How does a binder grip a largely helical surface where acidic side chains, amides and histidines lie among small hydrophobic patches? Any polar group it buries gives up water and needs a new partner, while the nonpolar patches need a close fit. The target posing this problem is an HTH araC/xylS-type domain-containing protein from Solirubrobacterales, and the binder is a nanobody.

Target sequence: MPAVRQATISQRTALYEDATEVVAREYASDLSLDEVARKIATSRRQLQRIYAEIGNTTFRDQLTQVRMERAAELLNQNGVTVREVANRVGYRQAAQFAKAFRVHHGMSPSEFRRR

Starting nanobody: QVQLQESGGGLVQAGGSLTLSCAVSGLIFSVYSFGWFRQAPGKEREFVAAITKFTGFTYYTDSVKGRFTISRDNAKNTVFLQMNSLKPEDTAVYYCAATKVGRSVSISPPSAYDYWGQGTQVTVSS

The two are predicted to dock like this:
Amino acid sequence: MPAVRQATISQRTALYEDATEVVAREYASDLSLDEVARKIATSRRQLQRIYAEIGNTTFRDQLTQVRMERAAELLNQNGVTVREVANRVGYRQAAQFAKAFRVHHGMSPSEFRRR
Amino acid sequence: QVQLQESGGGLVQAGGSLTLSCAVSGLIFSVYSFGWFRQAPGKEREFVAAITKFTGFTYYTDSVKGRFTISRDNAKNTVFLQMNSLKPEDTAVYYCAATKVGRSVSISPPSAYDYWGQGTQVTVSS
Repeated sequence: MPAVRQATISQRTALYEDATEVVAREYASDLSLDEVARKIATSRRQLQRIYAEIGNTTFRDQLTQVRMERAAELLNQNGVTVREVANRVGYRQAAQFAKAFRVHHGMSPSEFRRR
Repeated sequence: QVQLQESGGGLVQAGGSLTLSCAVSGLIFSVYSFGWFRQAPGKEREFVAAITKFTGFTYYTDSVKGRFTISRDNAKNTVFLQMNSLKPEDTAVYYCAATKVGRSVSISPPSAYDYWGQGTQVTVSS
């Protein structure tokens, strides 16, 4: 039992890292928790526990934060509109993108670009 | 036992370069963001750079942008700060720190960081 608990912590950490990589690759799609769980060969319930216990976060929160970090990278590049950045990181509506961006970065996408 | 151990500090002439390293143990490296802070004599500890746990996105204080680069090596549990084009104003004790915070609005205050190294001295002579 103690050896199983230690291996379980290592296994959950590895699964968290695998989930994180799926999100990092697929953040722009309509990615769901069920889809990530399937891709890393675990259940939805187990993946929720892994996010909470290992990551101290949720799948939804991680997806949003990855999208906001990628958006900031795109905004630093020339020739991409705010609307196009929103679309490239998985937002259909620029208003929803701008709201999430302000929560994450403390300023609007246009303000961030002018910095 | 969580430990952050900085190394790589020293004396360098203005215009020179240094690489700082921060060896991290006792925590799950992949679930932390890391920051570098610095403190000059008589001044408060100030934010220099951070690297996030999510994508490795980086943030810099304005005075070091284009000169400093923060990076992380998850395989070696090590954080780096590459410092180029050093100026006398960069002279300070540099601290590595760890946090579970990932958002940019929340990553620059020292109060956001749970674990701190003991610091390494960087001295830039003119």

Residues are numbered sequentially along each chain, without an antibody numbering scheme. All structures and binding outcomes here come from computation, and none has been measured.

Problem: Is a variant of the starting nanobody with V31D, Y59R and R103T a predicted gain or loss for binding?

Solution: Seemingly a large loss. Originally, Val31 in CDR1 rests against target Tyr16 and Ile54, Tyr59 in CDR2 grazes target Glu69, His104 and His105, and Arg103 in CDR3 leans on target His104. The variant cannot be placed reliably on the target. A charge in place of the hydrophobic valine may be costly, but the three replacements cannot be separated. The starting design stays.

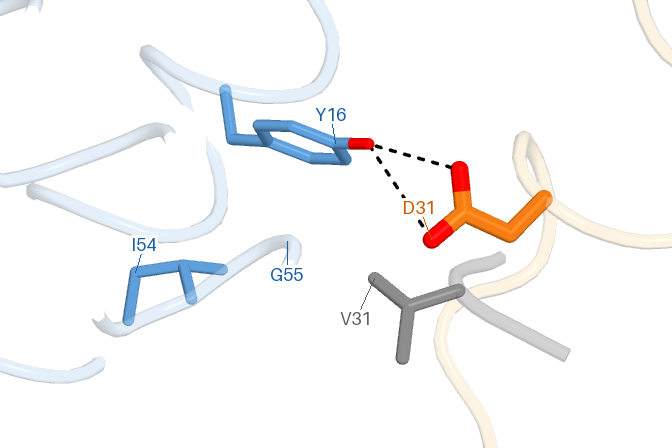
V31D beside target Tyr16, Ile54 and Gly55, with the old side chain gray, the new one orange and target residues blue. Dashes in these pictures mark polar contacts in a single prediction; the description keeps to bonds found in a majority of the models.

Problem: Would T55V, F57P and G102K together change how the nanobody is predicted to bind?

Solution: Yes, it is predicted to bind far more weakly. In CDR2, Thr55 hydrogen-bonds to target Glu69 and fits against Val66 and Arg70, while Phe57 covers target Glu69, Ala72 and Glu73. The variant docks differently: Val55 skims target Tyr16, Ile54 and Gly55, and Pro57 meets target Thr13 and Ile54. CDR3 position 102 moves from the edge of target Glu69 and His104 to Glu21. Losing both a hydroxyl and an aromatic ring plausibly unseats CDR2, though the lysine may contribute. None is kept.

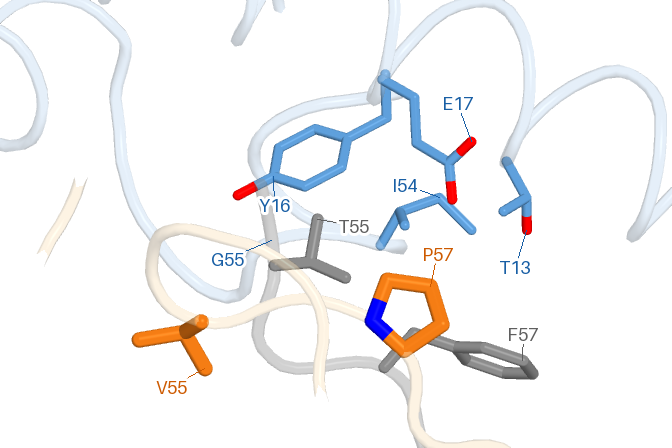
T55V and F57P, with the old binder laid onto the new pose, near target Thr13, Tyr16 and Ile54.

Problem: Is the V105A variant predicted to be the better binder?

Solution: Yes, predicted better. Like the valine, Ala105 in CDR3 sits against target His105, but it adds a backbone-to-backbone hydrogen bond with target His104. Binder Lys100 also gains contact with target Asn56. The smaller side chain probably lets the main chains approach more closely. This becomes the best design so far.

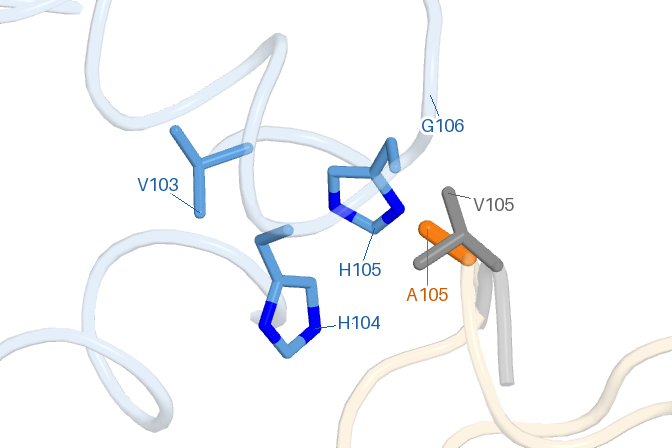
V105A beside target Val103, His104, His105 and Gly106.

Problem: Would K100Q be likely to compromise the nanobody's hold?

Solution: Unlikely; the predicted hold stays about the same. Lys100 in CDR3 lies against target Asn56, and glutamine keeps that contact while adding a hydrogen bond to it. Meanwhile, binder Phe54 loses contact with target Glu69, which may offset the new bond. Lys100 remains.

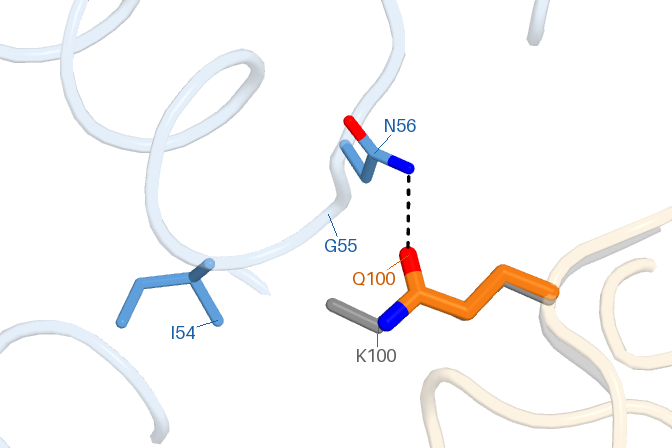
K100Q beside target Ile54, Gly55 and Asn56.

Problem: Would V31D with K100V be a step backward?

Solution: Yes, predicted binding worsens greatly. Binder Val31 contacts target Tyr16 and Ile54, and binder Lys100 contacts target Asn56; with both replaced, no dependable complex emerges. Asp31 has now appeared in two poor variants, suggesting that a carboxylate ill suits this nonpolar patch, although neither variant isolates it. Both replacements are dropped.

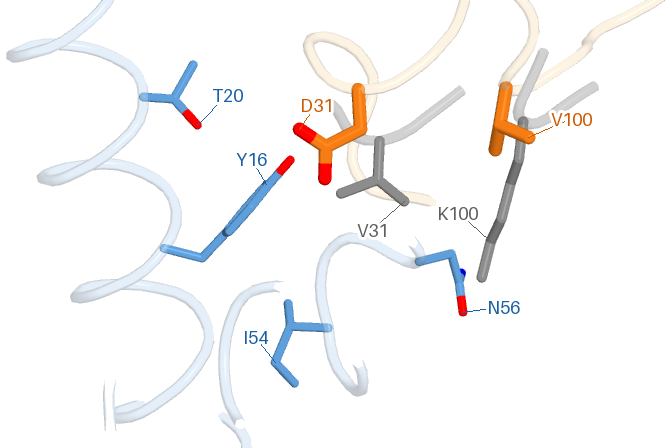
V31D and K100V among target Tyr16, Thr20, Ile54 and Asn56.

Problem: If the best design so far acquires T52V, which way does predicted binding move?

Solution: Sharply downward. Thr52 in CDR2 touches target Glu69 and hydrogen-bonds to it, whereas the valine variant has no convincing binding mode. Valine is nearly the same shape but has a methyl in place of the hydroxyl, so the likely cost is a carboxylate deprived of its donor. Thr52 stays.

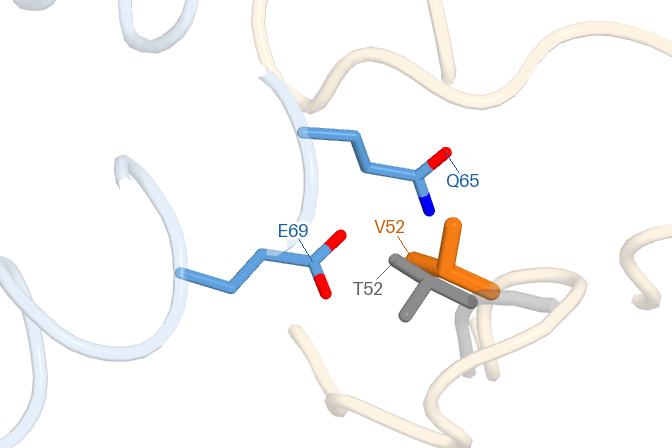
T52V beside target Gln65 and Glu69.

Problem: In your view, is V31A with S104G a gain or a loss?

Solution: A gain, as modelled. Binder residue 31 shifts its contact from target Tyr16 and Ile54 to Gly55. In CDR3, Gly104 gives up the serine's side-chain hydrogen bonds to target His104 and His105 but keeps the main-chain bond to His104. New hydrogen bonds join binder Lys53 to the backbone of target Gly55, and binder Tyr59 to target His105. Smaller residues may help the loops settle, and both are carried forward.

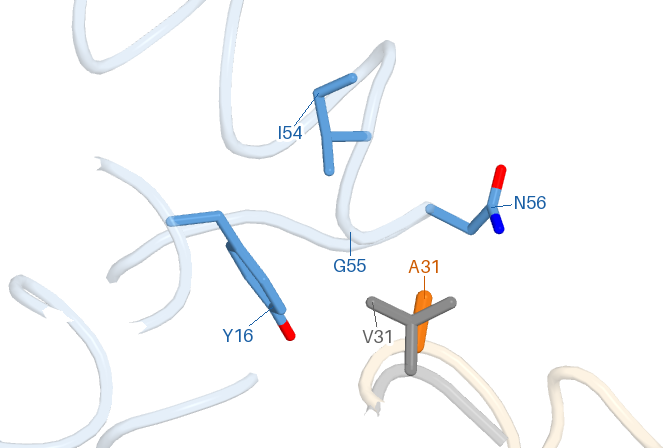
V31A beside target Tyr16, Ile54, Gly55 and Asn56.

Problem: Would I28T leave the nanobody binding any differently?

Solution: No, essentially no differently in the prediction. Ile28 in CDR1 rests on target Ile54, while threonine only brushes target Thr13 and Ile54. Binder Tyr59 also loses its packing against target His105. These contacts apparently contribute little. Ile28 is retained.

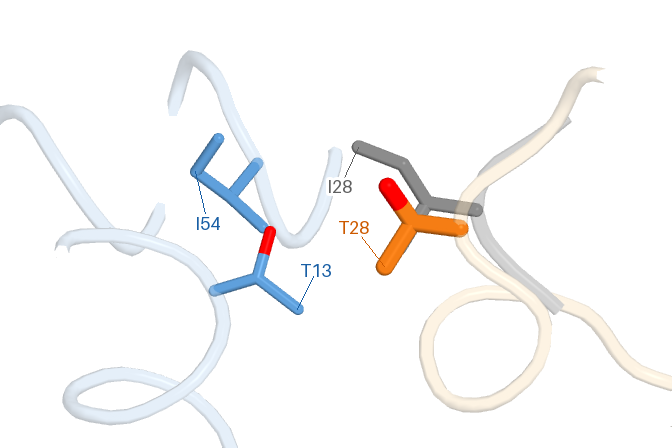
I28T beside target Thr13 and Ile54.

Problem: Is the F57L variant predicted to bind better than the best design so far?

Solution: No, predicted much worse. Binder Phe57 spans Glu69, Ala72 and Glu73 along a target helix. Leucine reaches the glutamates but misses Ala72, and binder Tyr59 no longer presses against target His105. A broad, flat ring seems to cover this helix face in a way that a branched chain cannot. Phe57 stays.

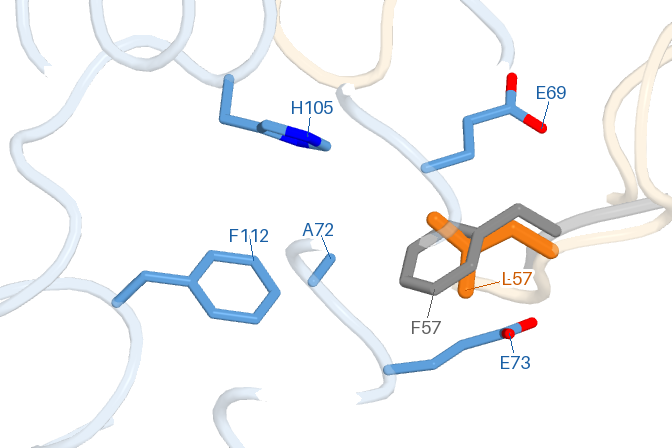
F57L beside target Glu69, Ala72, Glu73 and His105.

Problem: Is R103N likely to loosen the nanobody's grip?

Solution: Unlikely; the computed grip is about unchanged. In the best design so far, binder Arg103 forms a salt bridge with target Asp61 and lies against Gln65 and His104. Asparagine keeps only the His104 contact. The salt bridge may be worth little, as is common where water competes for the charges. The replacement is not adopted.

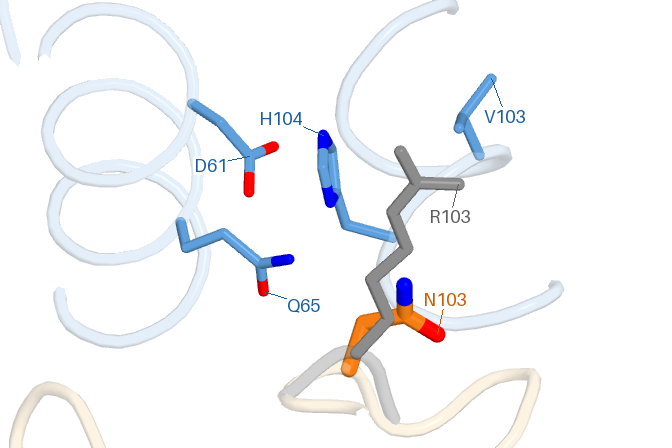
R103N beside target Asp61, Gln65, Val103 and His104.

Problem: Would K53R set this binder back?

Solution: No, it is a predicted step forward. Arginine at this CDR2 position hydrogen-bonds to the backbone of target Gly55, just as lysine does, so its own contacts do not explain the gain. Nearby, binder Ala31 moves from target Gly55 to Ile54, and binder Lys100 trades contact with target Asn56 for a hydrogen bond to the Ile54 backbone. That adjustment may improve the fit. Arg53 is carried forward.

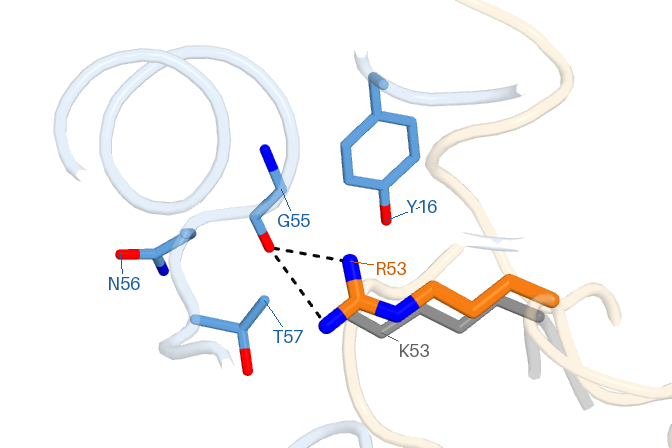
K53R beside target Tyr16, Gly55, Asn56 and Thr57.

Problem: Suppose the best design so far acquires I28T and R103L. Where does binding go?

Solution: Probably nowhere; the prediction stays flat. Binder Thr28 keeps the isoleucine's contact with target Thr13 but loses Ile54, and binder Leu103 rests on target His104 as arginine does. Binder Tyr59 disengages from target His105, and binder Gly104 loses its main-chain bond to target His104, with no evident net cost. Neither replacement is kept.

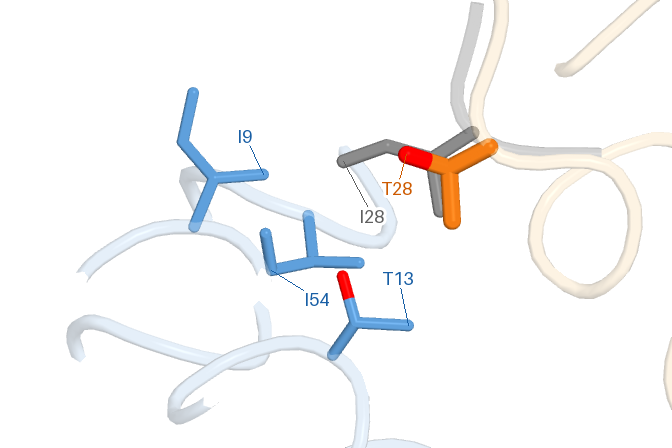
I28T beside target Ile9, Thr13 and Ile54.

Problem: Would you call T55P a gain or a loss for binding?

Solution: A large predicted loss. Binder Thr55 nestles among target Val66, Glu69 and Arg70 and hydrogen-bonds to Glu69; the proline variant finds no trustworthy position on the target. Proline has neither a hydroxyl nor a backbone NH, and it restricts the loop's shape. Any of these could matter, but a lost donor to Glu69 would also fit the poor variant containing Val55. Thr55 stays.

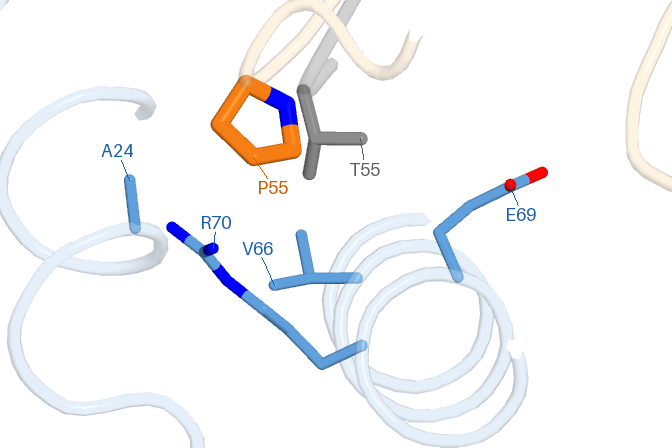
T55P beside target Val66, Glu69 and Arg70.

Problem: Would G104S bind any differently from the best design so far?

Solution: No, modelled binding is much the same. The restored serine keeps the glycine's main-chain bond to target His104 and adds hydrogen bonds to that residue's backbone and to target His105. Binder Arg103 gains contact with target Val103, but binder Tyr59 lets go of target His105. Serine and tyrosine may be alternative partners for that histidine. This also hints that V31A supplies the earlier joint gain, though the binder has changed since. Gly104 stays.

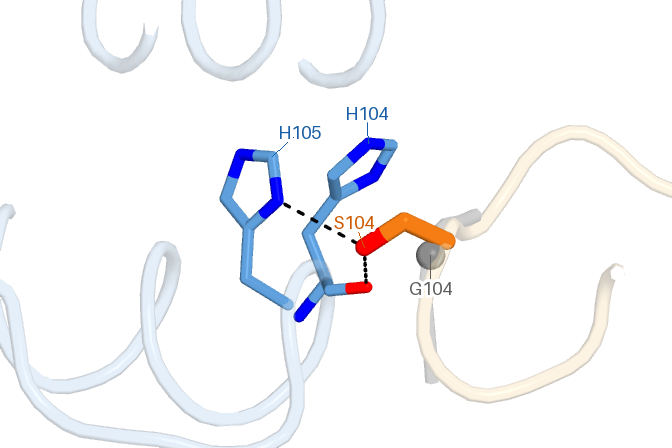
G104S beside target His104 and His105.

Problem: Is the variant with R53M, Y59W and R103E predicted to be the better binder?

Solution: No, predicted far worse. Binder Arg53 hydrogen-bonds to the backbone of target Gly55, binder Tyr59 bonds to and rests on target His105, and binder Arg103 touches target His104. The variant yields no reliable complex. Methionine cannot donate the arginine's hydrogen bond, tryptophan adds bulk, and glutamate may be repelled by target Asp61, but the blame cannot be apportioned. All three are dropped.

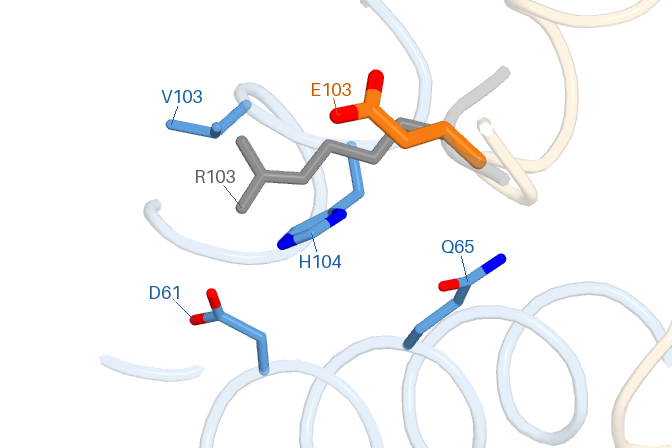
R103E beside target Asp61, Gln65, Val103 and His104.

Problem: Would T52G with T55Y be likely to compromise the hold on the target?

Solution: Yes, severely, according to the prediction. Both binder threonines hydrogen-bond to target Glu69, and Thr55 also fits against target Val66 and Arg70. With glycine and tyrosine there, the binding mode is uncertain. Glycine has no side chain to offer, and tyrosine probably holds its hydroxyl too far out to serve the same carboxylate. Both threonines remain.

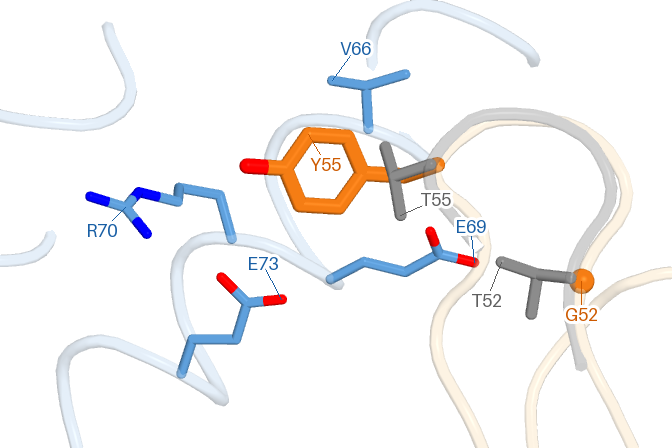
T55Y and T52G beside target Val66, Glu69, Arg70 and Glu73.

Problem: Would F54I with Y59F be a step backward for this binder?

Solution: Yes, computed binding falls steeply. Phe54 in CDR2 lies across target Gln62, Gln65 and Val66, and binder Tyr59 touches and hydrogen-bonds to target His105. The variant does not dock convincingly. Other variants lose the Tyr59 bond at little cost, which points to the missing ring at position 54, though that replacement is not tested alone. Neither is adopted.

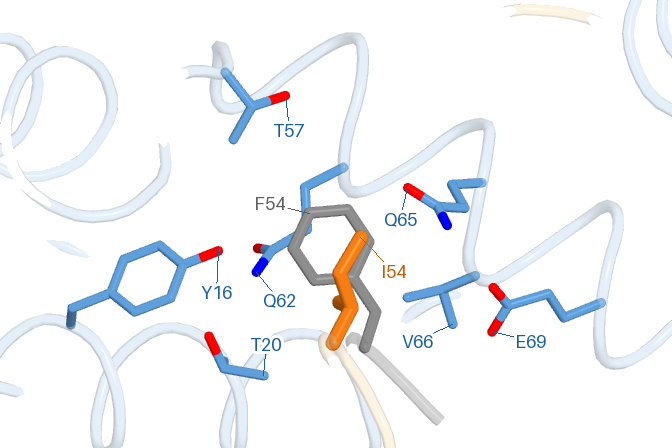
F54I among target Tyr16, Thr20, Gln62, Gln65 and Val66.

Problem: If the best design so far acquires F54Y, K100Q and R103L, in which direction does predicted binding move?

Solution: Upward, most likely. Binder Tyr54 keeps the phenylalanine's contacts with target Gln62, Gln65 and Val66, reaches target Thr20 and hydrogen-bonds to target Tyr16. Binder Gln100 preserves the lysine's bond to the backbone of target Ile54 and adds contact with Asn56. Where arginine rests on target His104, binder Leu103 only grazes it and target Val103.

Elsewhere, binder Ala31 gains contact with target Tyr16 and binder Gly104 makes another hydrogen bond to target His104, while binder Tyr59 releases target His105. Since K100Q and R103L each appear in a neutral variant, the added hydroxyl is a plausible source of the gain, but no variant isolates it. All three are kept.

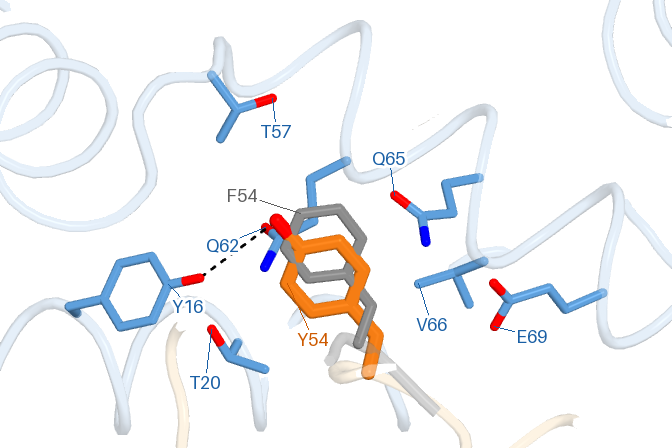
F54Y among target Tyr16, Thr20, Gln62, Gln65 and Val66.

This last variant is the best overall, carrying V31A, K53R, F54Y, K100Q, R103L, S104G and V105A. It is predicted to bind far better than the starting nanobody, and its interface is modelled with confidence.

Final nanobody: QVQLQESGGGLVQAGGSLTLSCAVSGLIFSAYSFGWFRQAPGKEREFVAAITRYTGFTYYTDSVKGRFTISRDNAKNTVFLQMNSLKPEDTAVYYCAATQVGLGASISPPSAYDYWGQGTQVTVSS

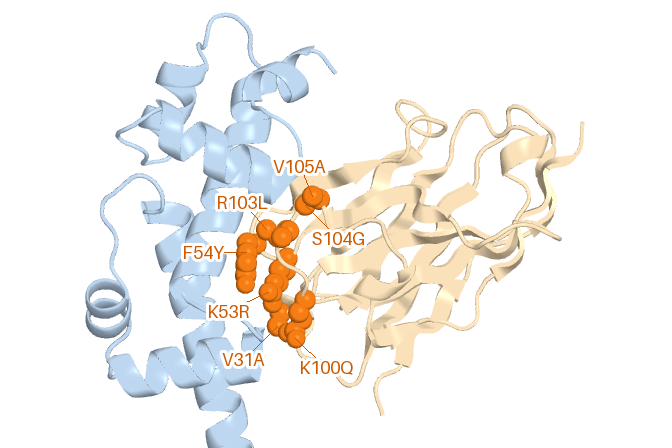
The final complex, with the target pale blue, the binder pale orange and the side chains that differ from the start as orange spheres.

The predictions favor a binder anchored by CDR2. Threonines at binder positions 52 and 55 offer hydroxyls to target Glu69, while aromatic rings at 54 and 57 cover the target helix from Gln62 to Glu73, with tyrosine at 54 also reaching target Tyr16. Around this core, they favor donors to the backbone of target Ile54 and Gly55: lysine or glutamine at binder position 100, and arginine at 53. Small residues suit the close approaches, with alanine at binder positions 31 and 105 and glycine or serine at 104. Binder positions 28 and 103 appear more forgiving.

The predictions argue against removing either hydroxyl beside target Glu69, putting proline at binder position 55 or 57, or exchanging the rings at 54 and 57 for aliphatic chains. Acidic residues at binder positions 31 and 103 also look risky, although that evidence comes only from combined replacements.